# Reshaping a minibinder against a Clostridium phage repressor

The binder covered a largely hydrophobic surface on a phage repressor protein from Clostridium. This surface ran from a proline-containing loop across two helices to the C-terminal tail, with charged residues along its rim. All structures and binding outcomes here were predicted by computation, not measured in an experiment.

Target sequence: MTVSKTLKYERLKRGMTQKEFAKLLETDRGSIAHYENGRIPLPATLKKFSDKLDVDLAKALMEGDM

Starting binder, 93 residues: MSGLIEEIKELQEKVKERFRLIVVIKVSDSLGPEYRAQAREAMALGKEYEAFLKNPDPEVARDLIERYKNVKENLDKIIEADKKEKAKAKKAQ

In silico complex, binder last:
Amino acid sequence: MTVSKTLKYERLKRGMTQKEFAKLLETDRGSIAHYENGRIPLPATLKKFSDKLDVDLAKALMEGDM
Amino acid sequence: MSGLIEEIKELQEKVKERFRLIVVIKVSDSLGPEYRAQAREAMALGKEYEAFLKNPDPEVARDLIERYKNVKENLDKIIEADKKEKAKAKKAQ
Repeated sequence: MTVSKTLKYERLKRGMTQKEFAKLLETDRGSIAHYENGRIPLPATLKKFSDKLDVDLAKALMEGDM
Repeated sequence: MSGLIEEIKELQEKVKERFRLIVVIKVSDSLGPEYRAQAREAMALGKEYEAFLKNPDPEVARDLIERYKNVKENLDKIIEADKKEKAKAKKAQ
């Protein structure tokens, strides 16, 4: 799964809106919308999201749409 | 053919290791455009590799090898540039 698909999956698995997910990840809803549409988070942001979700998002950078 | 595939797999692991390091050390935002370019190329290469496995072709394999090497080299440059940038910032304190 790509980073964008992984983030969306993690949000939906938790039953959250983009606004609620943004609060969890300490970012804004607009940014979440962009990441779910394919924007690649910067390294520091990706580290923060990985830690908060306990998911290796760096690995997702190498994964295709599968 | 099996040697070419093994080389691709080795390069994929080396590229993955570099992306993990980039994230762990929180590579500077100033290198964001360079990082994103390599991330997009790595994702494209992953899709092309999956397609290649369905119908292997040595010419495609050699293209993948070259492009994976290029990603690895560019990620090494990003890591080195970040190291120099952070060292310079520390001396300025």

Each design was made from the best one so far, called the parent sequence. Changes were carried forward only where stated.

## 1. Q12R

Gln12, in the binder's first helix, only grazed target Met62. Carrying Q12R, the binder was predicted to form a stronger interaction, and the change was kept. Arg12 rested against Met62, probably because its longer side chain reached the methionine more easily.

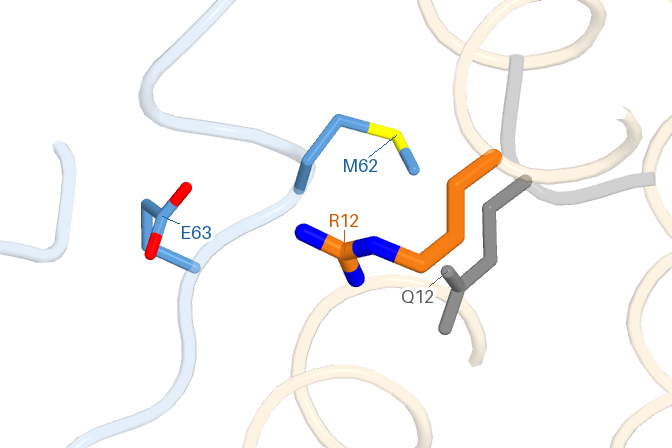
Q12R beside target Met62 and Glu63, with the old side chain gray, the new one orange and target residues blue. Each close-up shows one of several predicted models, with close polar atoms joined by dashes; the description keeps to bonds found in a majority of the models.

## 2. V23I/R36Q/E50K

Binder Val23 touched target Leu46, Lys47 and Ala58. Binder Arg36 hydrogen-bonded to the backbone of target Ile40 but lay near target Arg39, while binder Glu50 skimmed target Met66.

This variant was modelled to bind far more strongly and became the parent sequence. In a shifted pose, Ile23 also reached target Pro43, Gln36 kept the hydrogen bond without the like-charge pairing, and Lys50 remained peripheral. Fuller packing and less repulsion may both have helped.

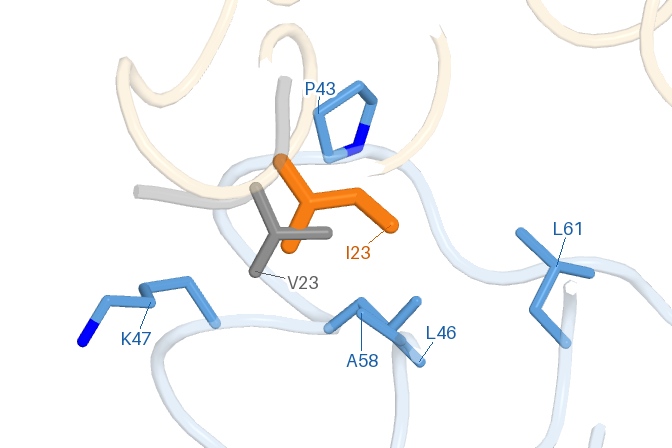
V23I among target Pro43, Leu46, Lys47, Ala58 and Leu61.

## 3. M43Q

Met43, in the binder's second helix, lay against target Ile40 and Asp65. The predicted verdict on M43Q was destabilizing for binding. Gln43 made only glancing contacts and the binder shifted, suggesting that this parent's pose relied on the methionine's packing.

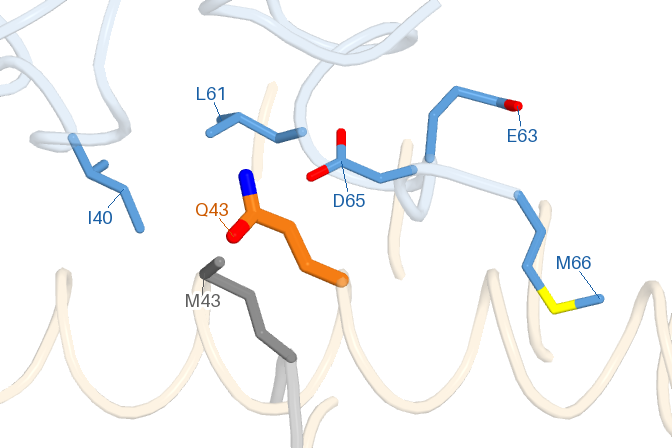
M43Q near target Ile40, Leu61, Glu63 and Asp65.

## 4. I23V

This change restored valine where binder Ile23 met target Pro43, Leu46, Lys47 and Ala58. The prediction was that I23V was detrimental to binding. Val23 lost the Pro43 contact, so isoleucine's extra carbon probably contributed to the gain in design 2.

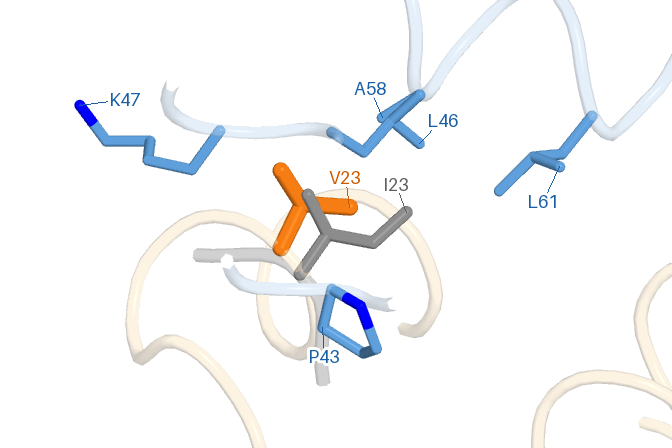
I23V beside target Pro43, Leu46, Lys47 and Ala58.

## 5. R12H/R20M/V27A

Binder Arg12 hydrogen-bonded to the backbone of target Met66, binder Arg20 formed a salt bridge with target Asp56, and binder Val27 touched target Pro43. Much weaker binding was computed for this design. All three replacements still met the target, but the hydrogen bond and salt bridge vanished and the pose moved. No single change could be blamed.

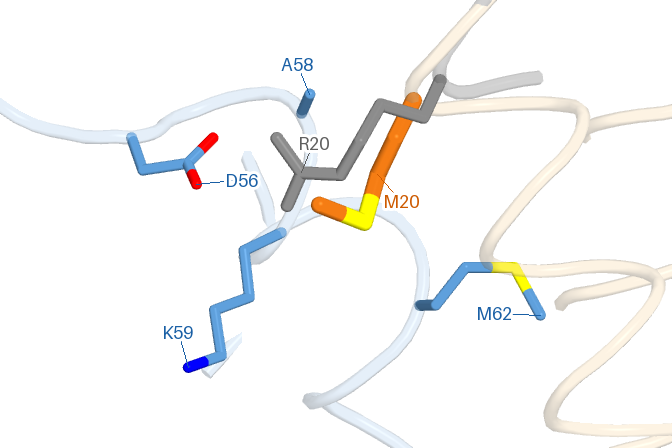
R20M near target Asp56, Ala58, Lys59 and Met62.

## 6. G32A

Gly32, early in the binder's second helix, brushed target Leu42. Carrying G32A, the binder formed a weaker predicted interaction than the parent sequence. Ala32 gained no firmer contact, and the binder settled differently. The local contacts did not explain the loss.

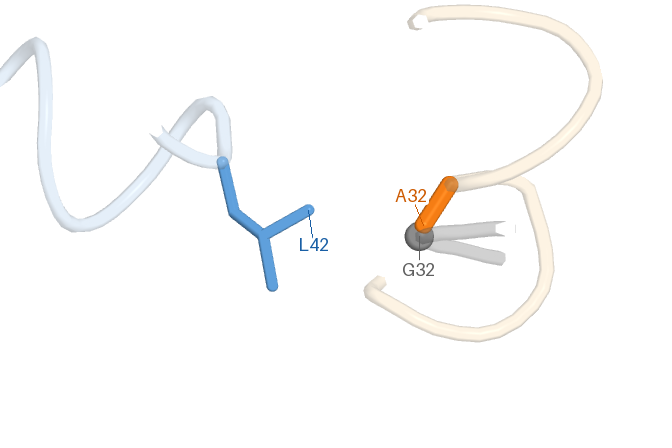
G32A next to target Leu42.

## 7. Y35F/A42L

Binder Tyr35 covered target Ile40, Leu42 and Pro43, and binder Ala42 met target Met66. The variant was predicted to bind far less strongly. Phe35 traded target Ile40 for Leu46, while the binder's new Leu42 lost Met66 and hardly reached target Asp65. Leucine may have been too bulky there, although the changes were not separated.

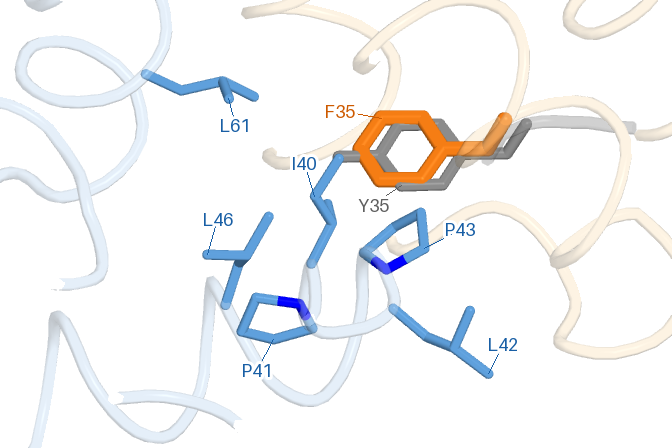
Y35F among target Ile40, Leu42, Pro43, Leu46 and Leu61.

## 8. I23Y/K26D/M43L

Binder Ile23 occupied the patch around target Leu46, binder Lys26 lay along target Ala44 and Lys47, and binder Met43 touched target Ile40 and Asp65. The computed verdict was strongly destabilizing for binding.

Tyr23 lost target Pro43 and Asp26 scarcely reached Ala44, whereas Leu43 kept the methionine's partners. An oversized ring at 23, a short side chain at 26, or both may have been responsible.

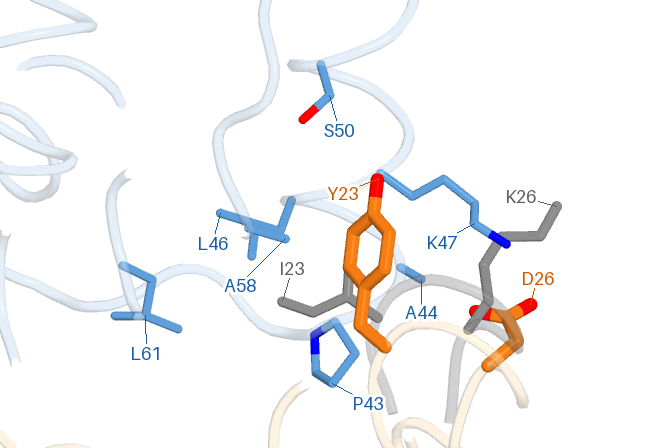
I23Y and K26D near target Pro43, Ala44, Leu46, Lys47 and Ala58.

## 9. K16L/Y35F

Binder Lys16 touched target Met62, and binder Tyr35 sat over target Ile40, Leu42 and Pro43. K16L/Y35F was predicted to benefit binding, and this design became the parent sequence.

With the pose shifted, Leu16 spanned target Ala58, Lys59 and Met62, and Phe35 met target Leu42, Pro43, Leu46 and Leu61. Both changes removed polar groups, which plausibly suited this hydrophobic surface. Since Y35F also appeared in design 7, A42L became the likelier cause of that loss.

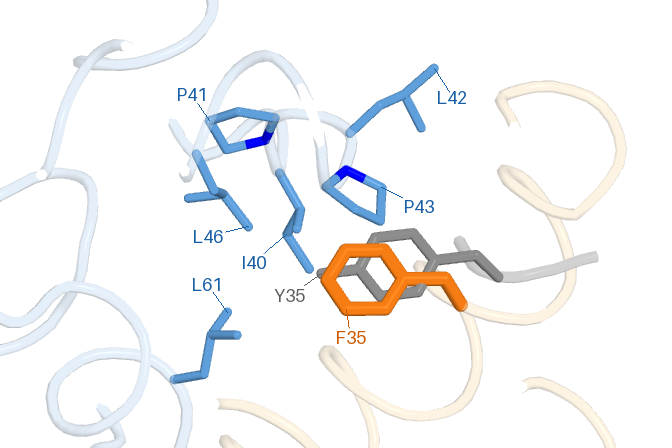
Y35F beside target Leu42, Pro43, Leu46 and Leu61.

## 10. K26Y/K47A

Binder Lys26 contacted target Ala44 and Lys47, while the binder's own Lys47 lay along the target's tail, Gly64 to Met66. Weaker binding was computed for the pair. Both replacements kept the same partners, so contacts gave no explanation, though removing positive charge near target Asp65 may have mattered.

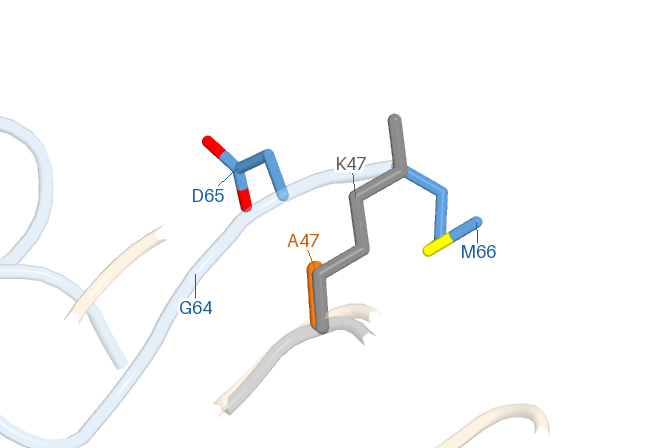
K47A against target Gly64, Asp65 and Met66.

## 11. R12K/V15M/K26V

Binder Arg12 and Val15 both touched target Met62, and binder Lys26 reached from its loop to target Ala44 and Lys47. Carrying these changes, the binder was expected to interact more weakly. The new residues retained those contacts, while binder Met43 lost target Glu63. The cause remained unclear.

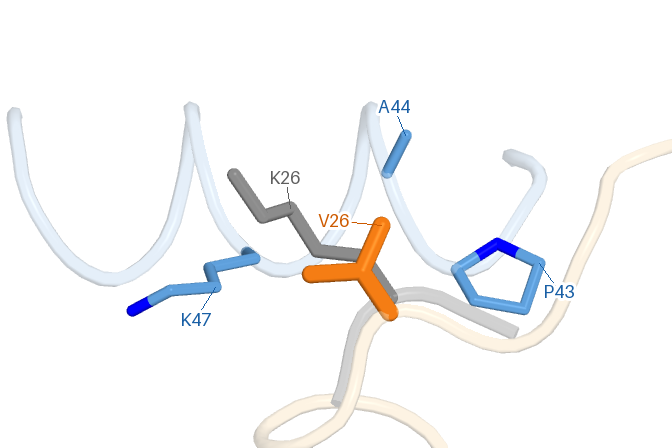
K26V near target Pro43, Ala44 and Lys47.

## 12. F19W/A42R

Binder Phe19 pressed on target Leu61 and Met62, which binder Ala42 only brushed. The variant was modelled to bind far less strongly than the parent sequence.

Trp19 added target Ala58, and Arg42 hydrogen-bonded to the backbone of Leu61 and Met62. However, binder Arg40 and Met43 both lost target Ile40. The added bulk may have made new contacts at the expense of the existing fit.

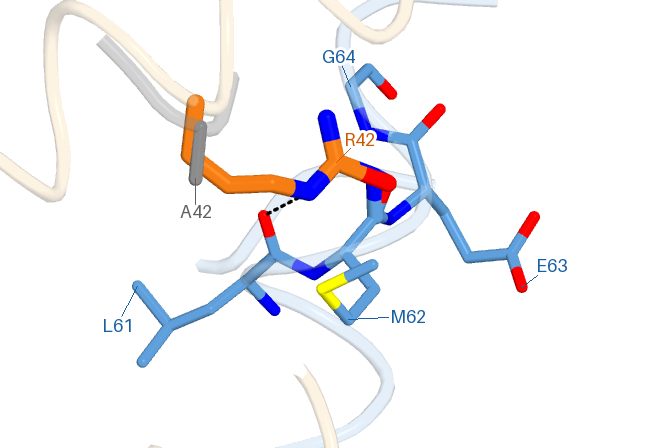
A42R beside target Leu61, Met62, Glu63 and Gly64.

## 13. R12K

Binder Arg12 rested on target Met62. The predicted verdict on R12K alone was roughly neutral, and the parent sequence stayed. Lys12 kept that contact, suggesting that either long, positive side chain served. The loss in design 11 therefore probably involved V15M, K26V or both.

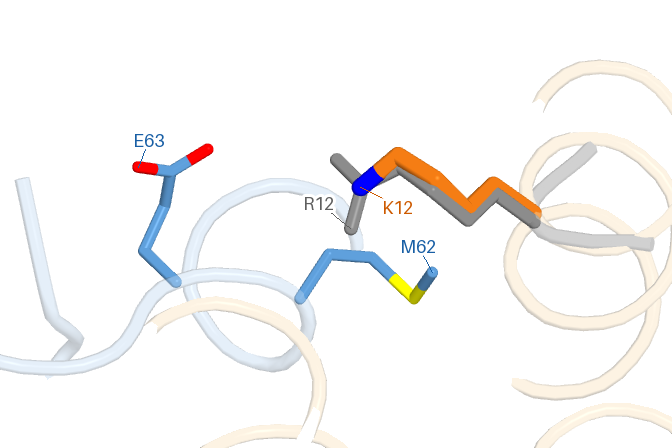
R12K near target Met62 and Glu63.

## 14. R12N/K47W

Binder Arg12 met target Met62, and binder Lys47 followed the target's tail. R12N/K47W was predicted to be detrimental to binding. The short Asn12 hardly reached Met62, and Trp47 held only target Met66. Reduced contact or lost positive charge at either site could explain this.

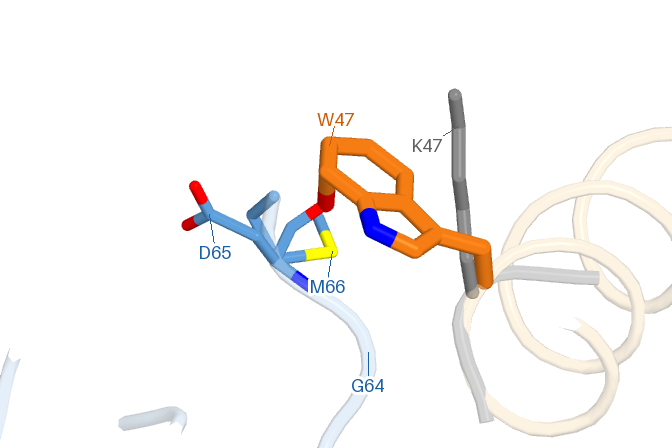
K47W beside target Gly64, Asp65 and Met66.

## 15. F35L/A42P

Binder Phe35 nestled among target Leu42, Pro43, Leu46 and Leu61, while binder Ala42 skimmed target Leu61 and Met62. Far weaker binding was computed, and the binder could not be placed reliably, leaving no contacts to interpret. Proline may have disrupted the second helix, and leucine may have underfilled the ring's space.

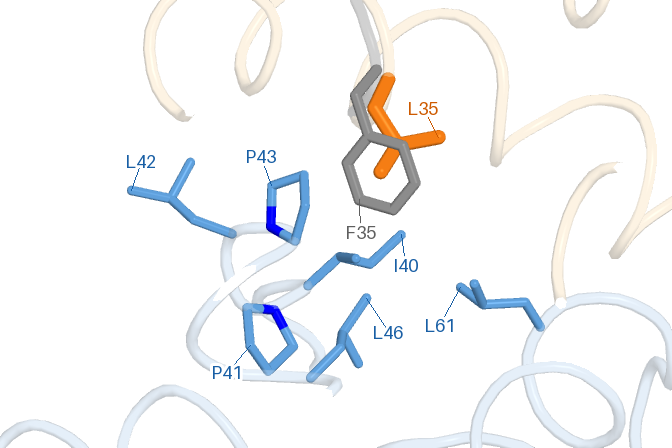
F35L with target Ile40, Leu42, Pro43, Leu46 and Leu61.

## 16. L16M/I23A/R40I

Binder Leu16 and Ile23 shared target Ala58, with Ile23 also touching target Leu46 and Lys47. Binder Arg40 lay on target Ile40. Carrying all three changes, the binder formed a weaker predicted interaction.

Met16 lost Ala58 and Ala23 kept only target Lys47, while the new isoleucine preserved the arginine's contact. As in design 4, shrinking position 23 probably cost useful packing.

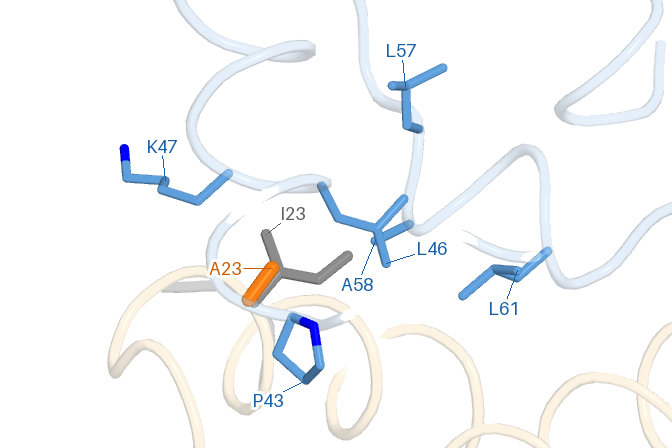
I23A among target Pro43, Leu46, Lys47 and Ala58.

## 17. M43Q/K47R/D63N

Binder Met43 touched target Ile40 and Glu63, binder Lys47 lined the tail, and Asp63, in the binder's third helix, had no consistent partner on the target. The variant was predicted to bind about as strongly as the parent sequence.

Gln43 made only light contacts, Arg47 preserved both charge and tail contacts, and Asn63 remained uninvolved. Unlike in design 3, M43Q appeared tolerable, perhaps owing to the different parent or the accompanying changes.

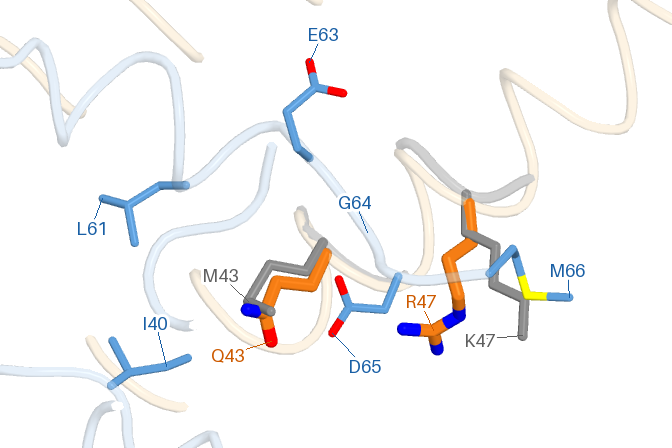
M43Q and K47R near target Ile40, Glu63, Gly64, Asp65 and Met66.

## 18. R20N/M43Q

Binder Arg20 paired with target Asp56 and touched target Ala58, while binder Met43 met target Ile40 and Glu63. The computed verdict was approximately neutral. Asn20 kept Ala58 without the salt bridge, and Gln43 again sat loosely. Neither the bridge nor the methionine seemed essential in this parent.

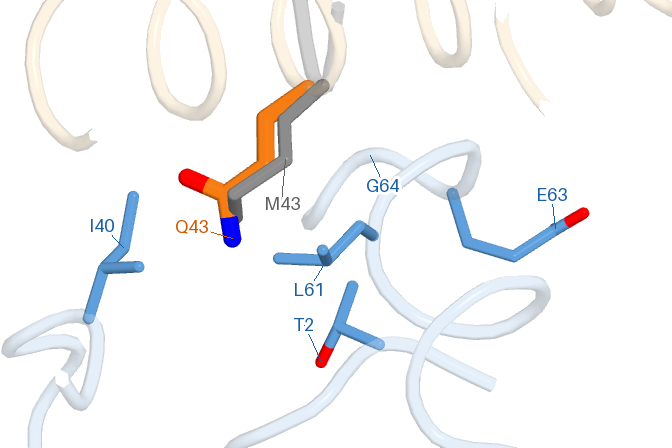
M43Q near target Thr2, Ile40, Leu61, Glu63 and Gly64.

## 19. L16R/R40Y/K47R

Binder Leu16 covered target Ala58, Lys59 and Met62, binder Arg40 touched target Ile40, and binder Lys47 lay along the tail. Essentially unaltered binding was computed. Arg16 lost Ala58 and Arg47 lost target Met66, but Tyr40 gained a hydrogen bond to the Ile40 backbone. Gains and losses may have cancelled.

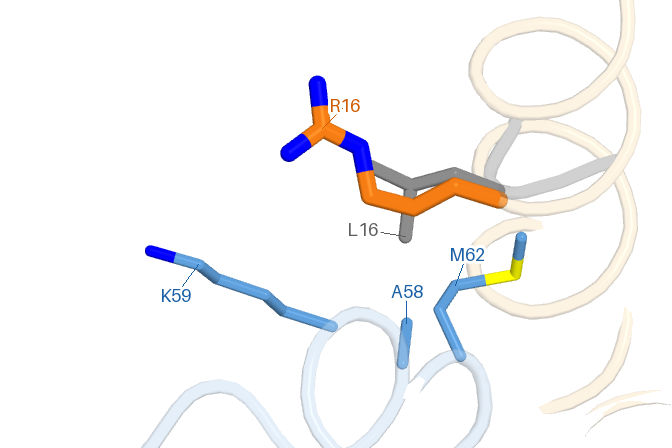
L16R beside target Ala58, Lys59 and Met62.

## What the target wanted from a binder

Design 9 was the best overall, with far stronger predicted binding than the start and a confidently modelled interface. It carried Q12R/K16L/V23I/Y35F/R36Q/E50K.

Final sequence: MSGLIEEIKELREKVLERFRLIIVIKVSDSLGPEFQAQAREAMALGKEYKAFLKNPDPEVARDLIERYKNVKENLDKIIEADKKEKAKAKKAQ

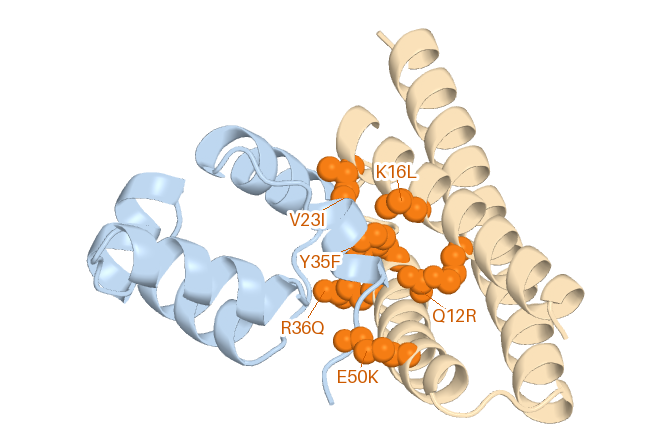
The final complex, with the target pale blue, the binder pale orange and side chains that differ from the start as orange spheres.

The predictions favored a hydrophobic center, with binder Leu16, Phe19, Ile23 and Phe35 covering target Leu42, Pro43, Leu46, Ala58, Leu61 and Met62. The evidence was clearest at position 23, where isoleucine beat valine directly and designs containing alanine or tyrosine fell behind. Leu16 and Phe35 were supported only as a pair.

Around that center, they favored arginine or lysine at binder positions 12 and 47, near the target's acidic tail, along with lysine at 26. At 36 they favored a neutral hydrogen-bond donor facing the backbone of target Ile40. Except at 12, these preferences were inferred from combined changes. Binder positions 20 and 43 appeared more forgiving in the final parent.

The predictions argued against shrinking Ile23 or replacing Gly32 with alanine in the binder. Less directly, they also disfavored positive charge beside target Arg39, and a bulky residue or proline in place of binder Ala42.